# Reading an Interface: Variants of a Minibinder on a HEPN Domain

One tryptophan stands out on the target's binding face. Around it lie greasy helical patches, a cluster of acidic side chains and several arginines, so a binder here has to satisfy both oil and charge. The target is a HEPN domain-containing protein from Pseudomonadota, and the binder is a minibinder of 85 residues. Every structure and outcome below is computed, not measured, so an experiment could disagree.

Target sequence: MTADSTPKHEIATELLEWAIHAFLSGSAYYSALHLAGAAEEIFAVYLRAPEHNLTPSVKSFTEGFLRISQPADDVERVKLEKWVIDRMNAPRNSVKHKKGHQDNFVEFNAEEESAEVINRAISNYFQLLGRLPLRILASIADFDAVRRVPCE

Starting binder sequence: MDALKLKKKLEKIEDEFLRNFIFQIGRSYRNEEEVEKFFGRFGSPPEKEELLEKGDKEKVEELLEKEKKQAEKVIKILEEVKEEE

The predicted pose of the binder on its target:
Amino acid sequence: MTADSTPKHEIATELLEWAIHAFLSGSAYYSALHLAGAAEEIFAVYLRAPEHNLTPSVKSFTEGFLRISQPADDVERVKLEKWVIDRMNAPRNSVKHKKGHQDNFVEFNAEEESAEVINRAISNYFQLLGRLPLRILASIADFDAVRRVPCE
Amino acid sequence: MDALKLKKKLEKIEDEFLRNFIFQIGRSYRNEEEVEKFFGRFGSPPEKEELLEKGDKEKVEELLEKEKKQAEKVIKILEEVKEEE
């Protein structure tokens, strides 16, 4: 048998697609969160590669947030920066691991948190579109349509 | 507006950080309330949680007004970009 050799950006694209499917099912938000988190990180490493030298969505969001929030000094800027980054990554990290015997529950809104991680993965994906041979994900339009429909 | 069309319209923004930030918000933006939700999750995090626990209504309202003003800045940018076709 011939050994398989699969580019990791194809793996990340599959993970993102299935994260979206899991989200749209309405009943697998933790799976969506995990899969999207993996896709986000793989794409982020591609973005940081020397041939691209681009900024992953987490850092761009954090920098944009800091520019709008205008912290009063460097000390408050560092505190806010750390808070935003930790806040963005905590749900993804917490569904991946149990960090000791006291870590028994997650207490966040799974639908909202999985949607946020999917958004970050999509943002990284679009930065790489046209730079890598990524396939077009039709499901992104389905995801965007659901997230834009008002609750009623 | 689909994501590819929005990405292309945002190419005129030269600042990479701002461009990517607006792209993330613009894909999800339907109204000012949703943009406020983004800022409400990341406002003054330790202070906001402490003030909510203490029930300091005046300070909480002050933070919410700050979050609304931040959201208005982002919404203005998005509306200008989308109106240019």
């Amino acid at each position: 048998m011939t050994a398989d050799s699969t580019p990791k950006h194809e793996i990340a694209t599959e993970l993102l697609e299935w994260a979206i499917h899991a989200f749209l099912s309405g009943s697998a938000y933790y799976s969506a969160l995990h899969l999207a988190g993996a896709a986000e990180e793989i794409f982020a490493v591609y973005l940081r590669a020397p041939e691209h030298n681009l900024t992953p969505s987490v850092k761009s969001f954090t920098e944009g947030f800091l520019r709008i929030s205008q912290p009063a000094d460097d000390v408050e800027r560092v505190k806010l920066e750390k808070w935003v980054i930790d806040r963005m990554n905590a749900p993804r990290n917490s569904v991946k691991h149990k960090k000791g015997h006291q870590d028994n529950f997650v207490e966040f809104n799974a639908e909202e948190e999985s949607a946020e991680v999917i958004n970050r993965a999509i943002s990284n994906y679009f930065q790489l579109l046209g730079r890598l041979p990524l396939r077009i994900l039709a499901s992104i339009a389905d995801f965007d349509a659901v997230r834009r429909v008002p609750c009623e | 507006m689909d994501a590819l069309k929005l990405k292309k319209k945002l190419e005129k923004i030269e600042d990479e950080f701002l461009r990517n930030f607006i792209f993330q918000i613009g894909r999800s933006y339907r109204n000012e309330e949703e943009v406020e939700k983004f800022f409400g999750r990341f406002g003054s995090p330790p202070e906001k949680e402490e003030l909510l626990e203490k029930g300091d209504k005046e300070k909480v309202e002050e933070l919410l007004e700050k979050e609304k003003k931040q959201a208005e800045k982002v919404i203005k940018i998005l509306e200008e970009v989308k109106e240019e076709e």

The tryptophan is the target's Trp83, which the binder meets with Pro45. Nearby, binder Phe42 packs on the target's Phe65, Val84, Arg87 and Met88. Binder helix 2 supplies much of the remaining contact, including Phe17, Phe21 and Arg27. Each variant is built on the reference, meaning the best design so far. Try to answer each question before reading on.

## 1. F17N

Determine whether binding rises after F17N.

No, predicted binding stays about flat, and the reference is unchanged. Phe17 sits on binder helix 2 and packs on the target's Thr55, Ser60, Glu63 and Arg67. Asn17 keeps only Ser60 and Glu63. The surroundings are largely polar, which may be why a small polar side chain is tolerated here despite touching less.

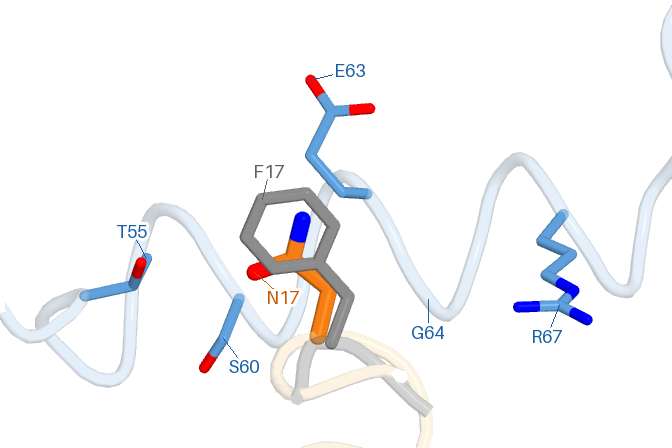
Close-up of F17N, with the old side chain in gray, the new one in orange and target residues Thr55, Ser60, Glu63, Gly64 and Arg67 in blue. Each close-up shows one of several predicted models, with close polar atoms joined by dashes; a bond that most other predictions lack is treated as absent in the text.

## 2. R27K + E34L

State whether R27K + E34L is favourable or unfavourable for binding.

Unfavourable: the pair is predicted to bind less well, and the reference stands. Arg27, on helix 2, hydrogen-bonds to the target's Asn119, packs on Ile122 and forms a salt bridge with Asp144. Glu34, on helix 3, has no steady target contact. The model does not settle on a reliable placement for the variant, so its new contacts cannot be read. Lysine keeps the positive charge but offers fewer hydrogen-bonding groups than arginine, which may contribute; the two substitutions are not separated.

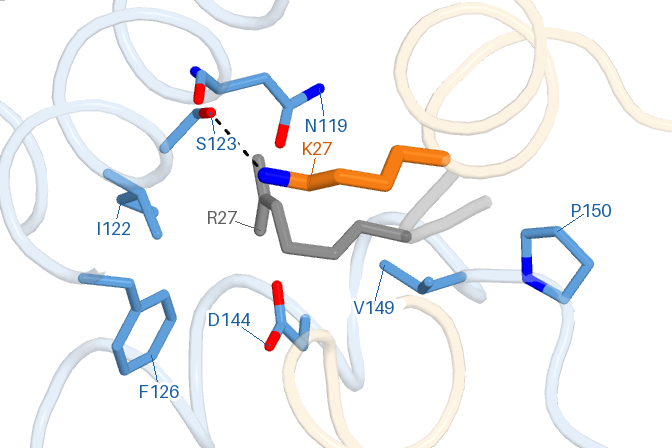
Close-up of R27K, showing target residues Asn119, Ile122, Ser123, Phe126, Asp144, Val149 and Pro150.

## 3. S28L

Can S28L be regarded as beneficial for engagement of the target?

Yes, it is predicted to be beneficial, and Leu28 is carried forward in the new reference. Ser28, on helix 2, makes one hydrogen bond to the target's Asn119. Leu28 gives that up and packs on Ala115, Glu116 and Asn119 instead. Elsewhere, the backbone of binder Gln24 now hydrogen-bonds to Asn119, Arg41 gains a salt bridge with Glu112, and the backbone of Phe42 bonds to Trp83. The likely reason is that a larger, nonpolar side chain covers more of this surface than serine can.

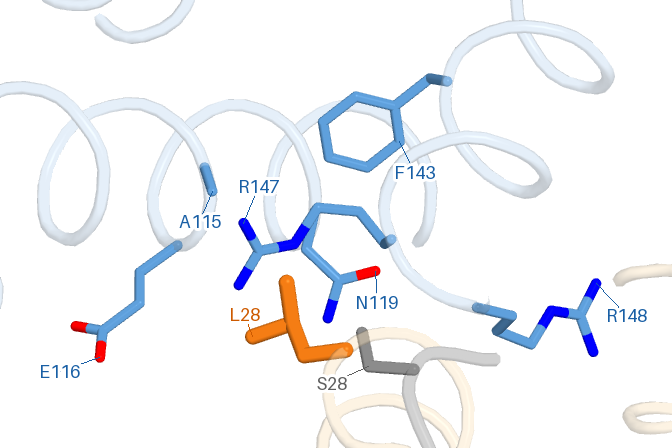
Close-up of S28L, showing target residues Ala115, Glu116, Asn119, Phe143, Arg147 and Arg148.

## 4. F21L + R30G

Could you be kind and say whether after F21L + R30G the binder attaches to the target better than before?

No, it is predicted to attach far less well, and the reference stays. Phe21, on helix 2, packs on the target's Phe61, Gly64, Phe65 and Ile68; Leu21 loses Phe65. Arg30, in the loop after that helix, packs on Arg147, Arg148 and Val149 and hydrogen-bonds to the backbone of Val149. Gly30 merely grazes Val149 and Cys151. Both substitutions remove bulk, and one removes an aromatic ring, which probably weakens the fit. How the loss divides between them is unknown.

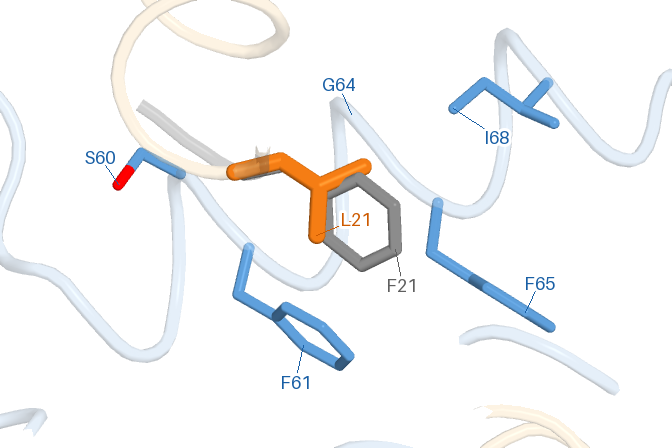
Close-up of F21L, showing target residues Ser60, Phe61, Gly64, Phe65 and Ile68.

## 5. F17E + F23H

Does F17E + F23H cost us anything in binding to the target?

Yes, a large predicted loss, and the reference is kept. Both residues are on helix 2. Phe17 packs on the target's Thr55, Ser60, Glu63 and Arg67, while Phe23 packs on Ser123. The variant has no trustworthy pose, so nothing can be said about what Glu17 or His23 touches. One plausible factor is that Glu17 would bring a negative charge near the target's Glu63, although Arg67 is also close. The pair cannot show which substitution matters more.

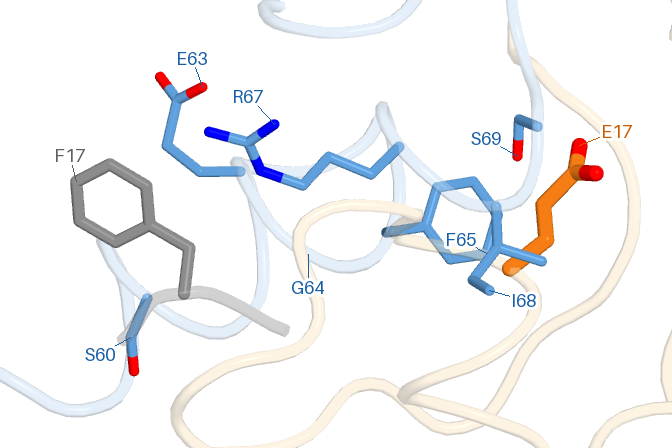
Close-up of F17E, with the variant laid onto the earlier design's pose, showing target residues Ser60, Glu63, Gly64, Phe65, Arg67, Ile68 and Ser69.

## 6. F38K

Is F38K harmful or helpful to the complex with the target?

Harmful, by a wide margin in the prediction, so Phe38 remains in the reference. This residue sits on helix 3 and packs on the target's Phe61 and Phe65. With lysine there, the model no longer gives a dependable arrangement of the complex. The substitution stands alone, so the loss belongs to it. The probable cause is a charged side chain placed where two target phenylalanines offer a nonpolar surface.

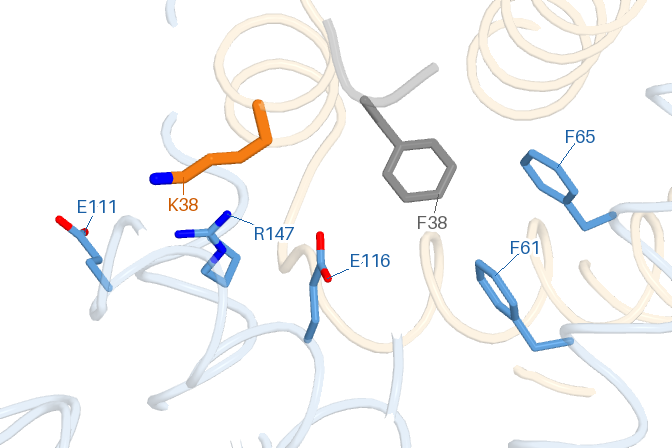
Close-up of F38K, with the variant laid onto the earlier design's pose, showing target residues Phe61, Phe65, Glu111, Glu116 and Arg147.

## 7. E16P + F17H

Determine whether binding rises after E16P + F17H.

No, predicted binding falls, and the reference does not change. Glu16, at the start of helix 2, hydrogen-bonds to the target's Thr55, while its neighbour Phe17 packs on Thr55, Ser60, Glu63 and Arg67. Pro16 has no steady target contact, and His17 keeps only Thr55 and Glu63. The backbone hydrogen bond from binder Phe42 to Trp83 also disappears. Proline's side chain cannot form hydrogen bonds, which fits the lost link to Thr55, but the two substitutions share the result.

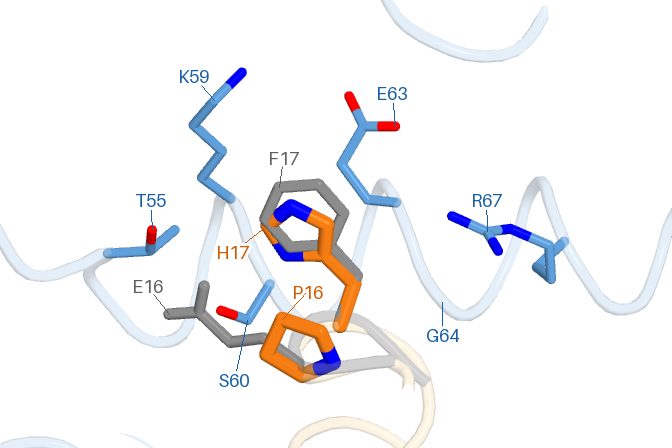
Close-up of F17H and E16P, showing target residues Thr55, Lys59, Ser60, Glu63, Gly64 and Arg67.

## 8. R27G

State whether R27G is favourable or unfavourable for binding.

Unfavourable, with a plain drop in predicted binding; Arg27 stays in the reference. On helix 2, Arg27 hydrogen-bonds to the target's Asn119, packs on Asn119 and Ile122, and pairs its charge with Asp144. Gly27 does little more than brush Arg147. Binder Asp2 and the backbone of Ala3 move into contact with Asp144, but this does not make up the difference. Glycine has neither charge nor reach, so the loss of the arginine's contacts is a reasonable explanation.

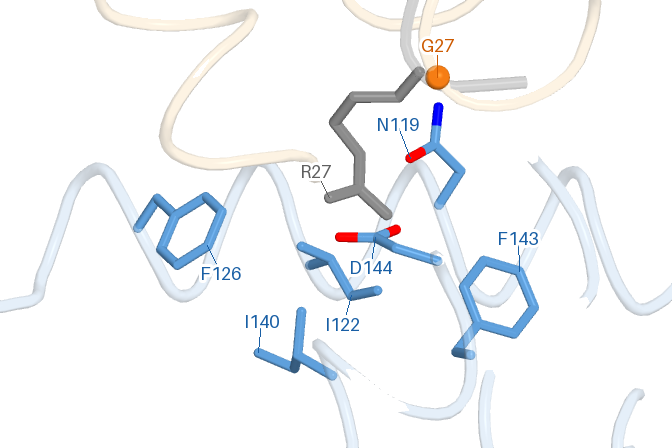
Close-up of R27G, showing target residues Asn119, Ile122, Phe126, Ile140, Phe143 and Asp144.

## 9. I25A

Can I25A be regarded as beneficial for engagement of the target?

No, it is predicted to be strongly detrimental, and Ile25 stays in the reference. Ile25 lies on helix 2 and only skims the target's Phe61. For the alanine variant, the model finds no pose worth trusting. So slight a contact does not explain so large a loss, and the cause remains open. The lesson is one of caution: a residue with little visible contact can still matter to the prediction.

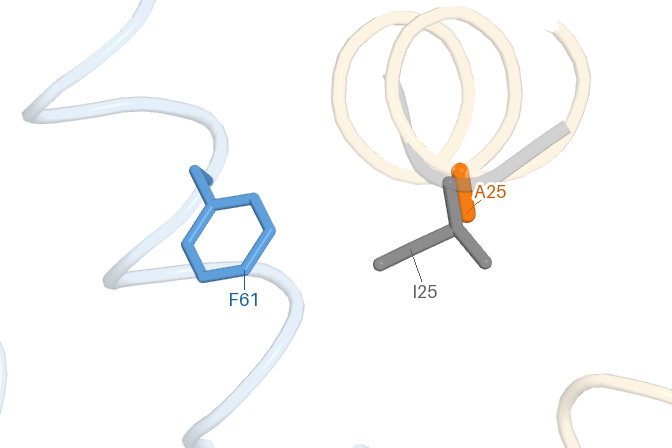
Close-up of I25A, showing target residue Phe61.

## 10. F42Y + K73R

Could you be kind and say whether after F42Y + K73R the binder attaches to the target better than before?

Yes, it is predicted to attach better, and both substitutions enter the reference. Phe42, on helix 3, packs on the target's Phe61, Phe65, Val84, Arg87 and Met88. Tyr42 gives up Phe61, keeps the others and adds a hydrogen bond to Glu116. On helix 5, Lys73 and Arg73 both pack on Ile68 and hydrogen-bond to its backbone and to Gln70; Arg73 also packs on Gln70. Tyrosine keeps an aromatic ring while adding a hydroxyl, which suits a nonpolar patch beside an acid. Still, the gain belongs to the pair.

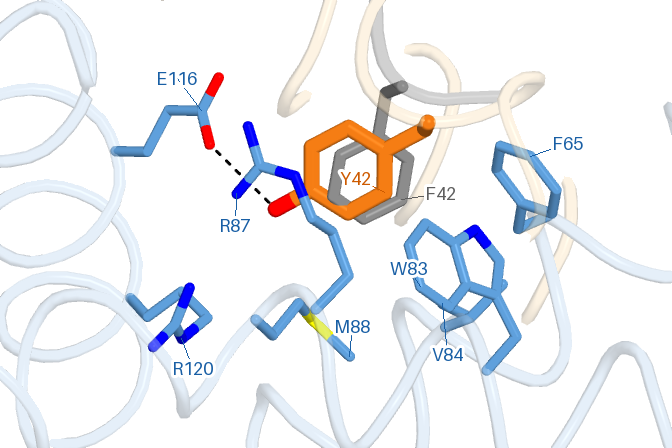
Close-up of F42Y, showing target residues Phe65, Trp83, Val84, Arg87, Met88, Glu116 and Arg120.

## 11. N20S + Y42K

Does N20S + Y42K cost us anything in binding to the target?

Yes, some predicted binding is lost, so Asn20 and Tyr42 stay. Asn20, on helix 2, hydrogen-bonds to the target's Ser60, which Ser20 only grazes. On helix 3, Tyr42 loses its packing on Phe65, Val84, Arg87 and Met88. Lys42 instead forms salt bridges with Glu113 and Glu116 and hydrogen-bonds to the backbone of Arg87. The new charge pairs do not appear to repay the lost aromatic packing, though the serine may also play a part.

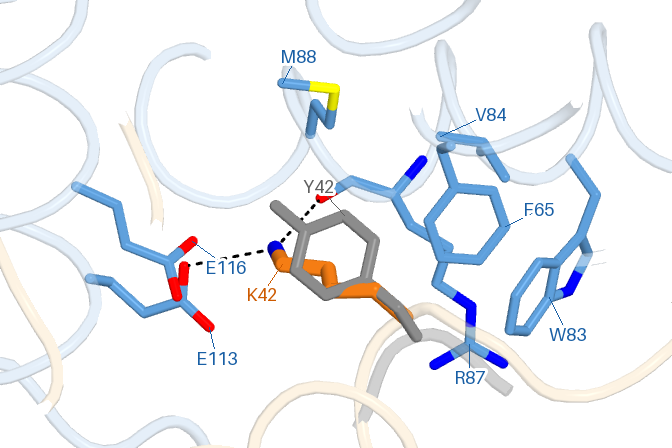
Close-up of Y42K, showing target residues Phe65, Trp83, Val84, Arg87, Met88, Glu113 and Glu116.

## 12. K48L + Q70N

Is K48L + Q70N harmful or helpful to the complex with the target?

Harmful, with a large predicted drop, and the reference holds. Position 48, on helix 4, has no steady target contact with either side chain. Gln70, on helix 5, packs on the target's Ile68 and Ser69 and hydrogen-bonds to Ser69; Asn70 retains only Ile68. Gln24 also loses its hydrogen bond to Asn119, and the backbone of Tyr42 loses its bond to Trp83. These changes seem modest beside the size of the drop, which the contacts do not fully explain.

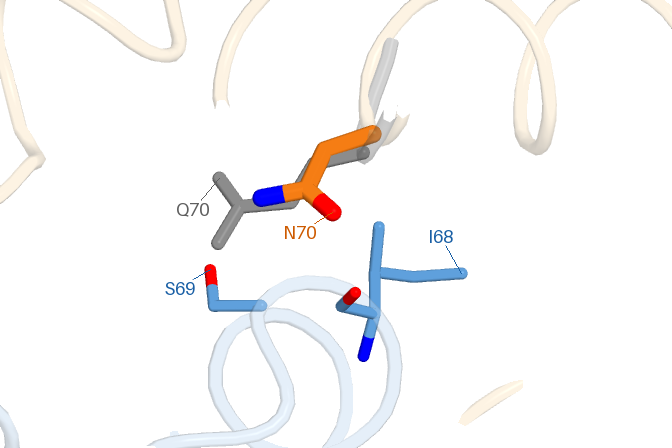
Close-up of Q70N, with the old binder laid onto the new pose, showing target residues Ile68 and Ser69.

## 13. R41K + R73K

Determine whether binding rises after R41K + R73K.

No, it falls in the prediction, and both arginines remain. Arg41, on helix 3, forms salt bridges with the target's Glu112, Glu113 and Glu116, although it also lies close to the like-charged Arg87. Lys41 loses Glu112. On helix 5, Lys73 keeps its packing on Ile68 but loses the hydrogen bonds to the Ile68 backbone and to Gln70. Lysine has the same charge but fewer hydrogen-bonding groups, a likely handicap at both positions. Their separate shares are not known.

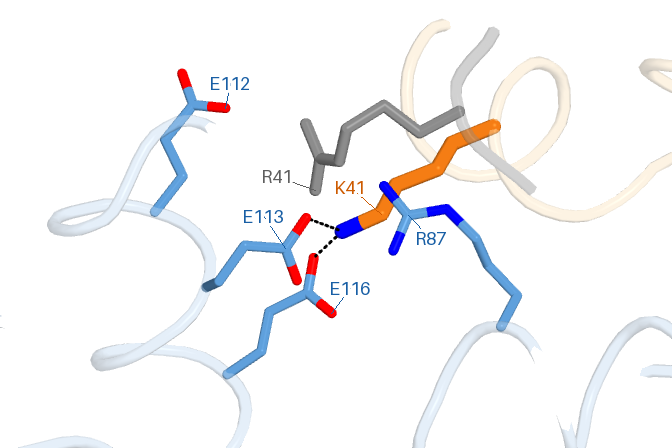
Close-up of R41K, showing target residues Arg87, Glu112, Glu113 and Glu116.

## 14. R41K + K57F

State whether R41K + K57F is favourable or unfavourable for binding.

Unfavourable: predicted binding is worse, and the reference is retained. Lys41 again keeps Glu113 and Glu116 but not Glu112. Position 57, on helix 5, has no steady target contact as lysine or as phenylalanine. Binder Ala3 and Leu4 now pack on the target's Phe126, yet Asn20 and Gln24 lose their hydrogen bonds to Ser60 and Asn119. The reduced grip on the acidic cluster may contribute, but Phe57 could have an effect that the contacts do not reveal.

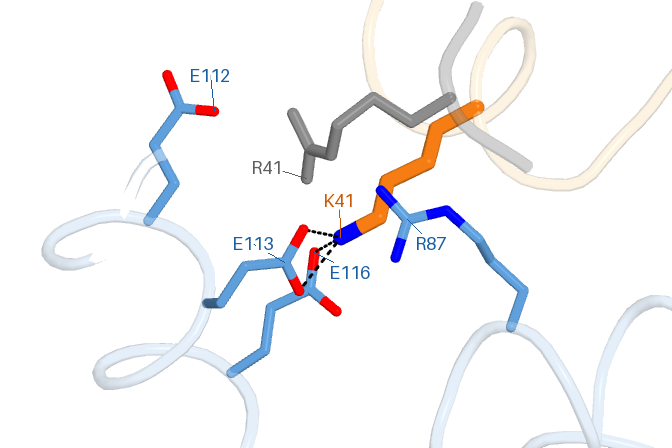
Close-up of R41K, showing target residues Arg87, Glu112, Glu113 and Glu116.

## 15. L28F + P45V

Can L28F + P45V be regarded as beneficial for engagement of the target?

No, it is predicted to be heavily detrimental, so Leu28 and Pro45 stay. Phe28, on helix 2, packs on the target's Ala115, Glu116 and Asn119, as leucine does, and adds Phe143 and Arg147. It loses the backbone hydrogen bond to Arg147. In the loop after helix 3, Val45 packs on Trp83 more firmly than Pro45, which barely reaches it. Most local contacts therefore grow while the prediction worsens, and the contacts do not say why.

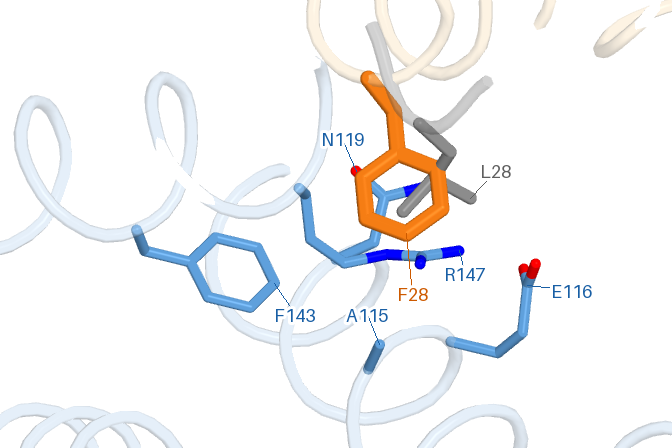
Close-up of L28F, showing target residues Ala115, Glu116, Asn119, Phe143 and Arg147.

## 16. F38M + Q70N

Could you be kind and say whether after F38M + Q70N the binder attaches to the target better than before?

Yes, it is predicted to attach better, and Met38 and Asn70 join the reference. On helix 3, Met38 packs on the target's Phe61 and Phe65, just as Phe38 does. On helix 5, Asn70 stays on Ile68 and keeps the hydrogen bond to Ser69, losing only its packing there. Ala3 and Leu4 gain contact with Phe126, while Asn20 and Gln24 lose hydrogen bonds. Methionine is nonpolar, which probably lets it serve this patch where lysine could not. The improvement is shared, so neither substitution can claim it.

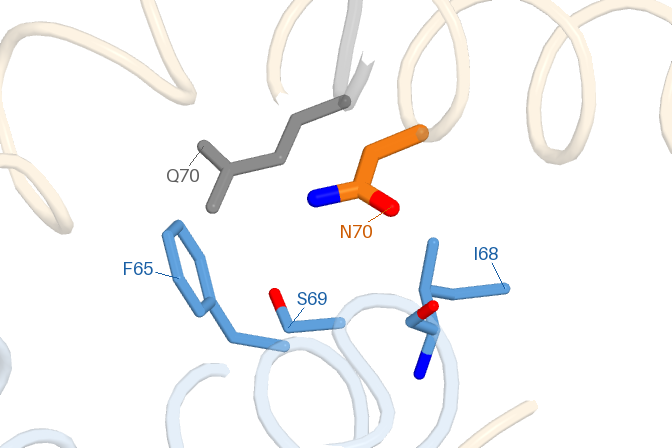
Close-up of Q70N, showing target residues Phe65, Ile68 and Ser69.

## 17. L28F + F39A

Does L28F + F39A cost us anything in binding to the target?

Yes, a great deal of predicted binding is lost, and the reference stays. At position 28, phenylalanine touches the same target residues as leucine: Ala115, Glu116, Asn119, Phe143 and Arg147. Phe39, on helix 3, packs on Phe65 and Ile68, whereas Ala39 only brushes Phe65. Alanine is probably too small to fill that nonpolar space. Even so, the pair does not isolate Ala39 as the cause.

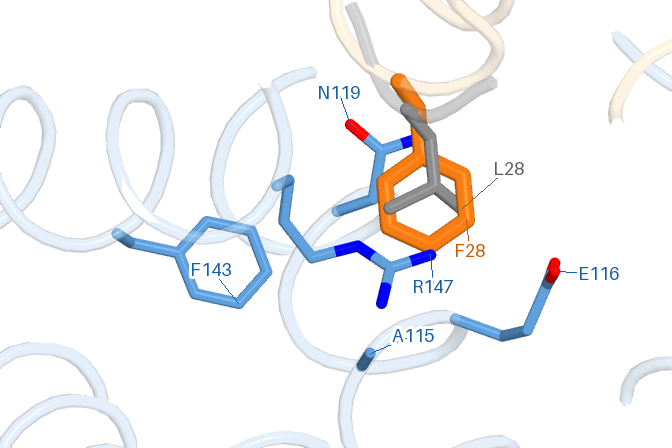
Close-up of L28F, showing target residues Ala115, Glu116, Asn119, Phe143 and Arg147.

## 18. K7G

Is K7G harmful or helpful to the complex with the target?

Harmful, to a plain degree in the prediction, so Lys7 is kept. It sits on helix 1 and lightly touches the target's Phe126 and Gln127; Gly7 has no steady contact. Farther away, Asp15 loses its packing on Arg67, Ile25 loses Phe61, and Arg30 loses its hydrogen bond to the backbone of Val149. Glycine makes helices more flexible, which might loosen the binder, but the local contacts alone explain little.

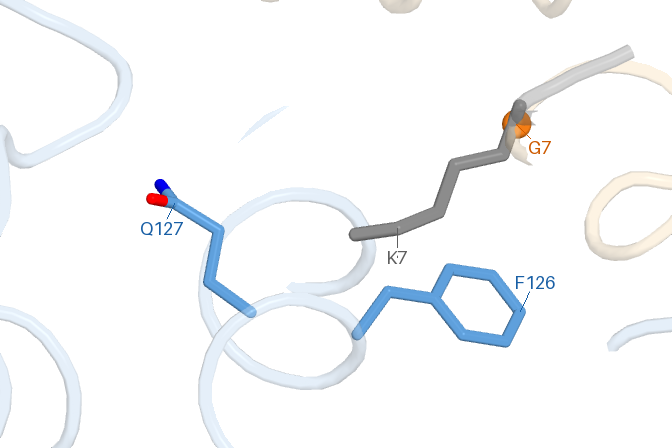
Close-up of K7G, showing target residues Phe126 and Gln127.

## 19. F21L + Q24S

Determine whether binding rises after F21L + Q24S.

No, predicted binding falls sharply, and the reference is unchanged. Both positions are on helix 2. Leu21 keeps Gly64 and Phe65 but loses Phe61 and Ile68. Gln24 packs on Ser57, Phe61 and Ser123, and its side chain hydrogen-bonds to Ser60 and to the backbone of Ser57. Ser24 loses all of these, gaining a side-chain hydrogen bond to Asn119. Two smaller side chains probably leave this surface poorly covered, but their effects remain combined.

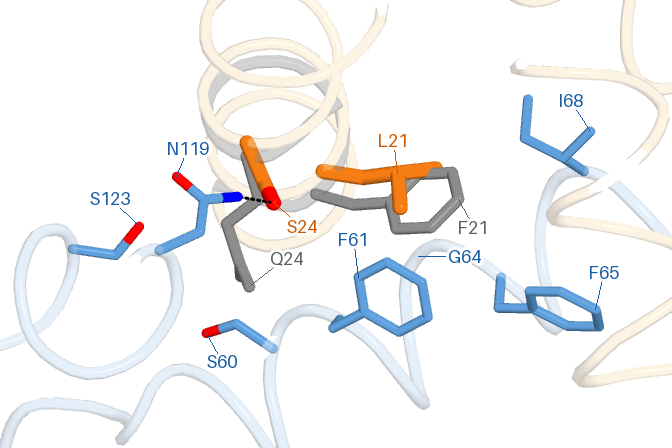
Close-up of Q24S and F21L, showing target residues Ser60, Phe61, Gly64, Phe65, Ile68, Asn119 and Ser123.

## The best design and what this target wants

The overall best is the design reached with F38M + Q70N. It carries S28L, F42Y, K73R, F38M and Q70N, and is predicted to bind far better than the start.

Best binder sequence: MDALKLKKKLEKIEDEFLRNFIFQIGRLYRNEEEVEKMFGRYGSPPEKEELLEKGDKEKVEELLEKEKKNAERVIKILEEVKEEE

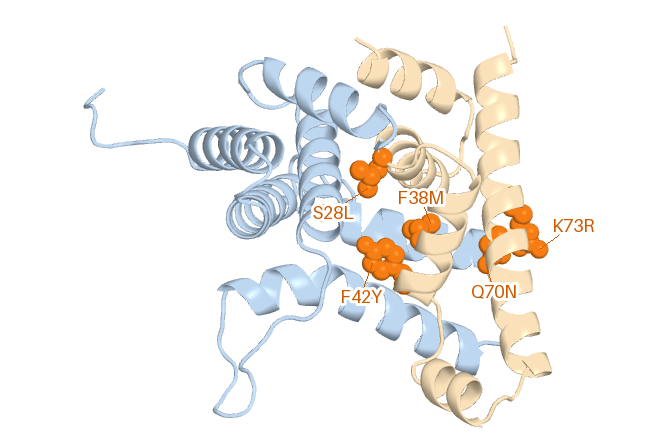
The whole final complex, with the target in pale blue, the binder in pale orange and the side chains that differ from the start shown as orange spheres.

The predictions favor a nonpolar core against the target's Phe61, Phe65 and Ile68. Phe21, Met38 and Phe39 supply it. A lysine at position 38 is strongly disfavored on its own, while the losses with Leu21 and Ala39 come only in pairs. Position 28 favors leucine over serine; phenylalanine there appears only in losing pairs, so its own effect is unsettled.

Position 42 favors an aromatic ring, with tyrosine also reaching Glu116, though its gain came together with Arg73. Arginine is the safer choice at 27, near Asp144, and glycine there is costly. Arginine also looks preferable at 41, facing the glutamates, but lysine was only tried there alongside other changes.

Some positions call for restraint. Asparagine is tolerated at 17, whereas glutamate and histidine occur there only in losing pairs. Asparagine at 70 has mixed results that depend on its companions. Ile25 and Lys7 are worth keeping despite their slight contacts. Above all, the predictions favor avoiding charge against the phenylalanine patch, keeping the large side chains that cover it, and not assuming that more contacts mean stronger predicted binding.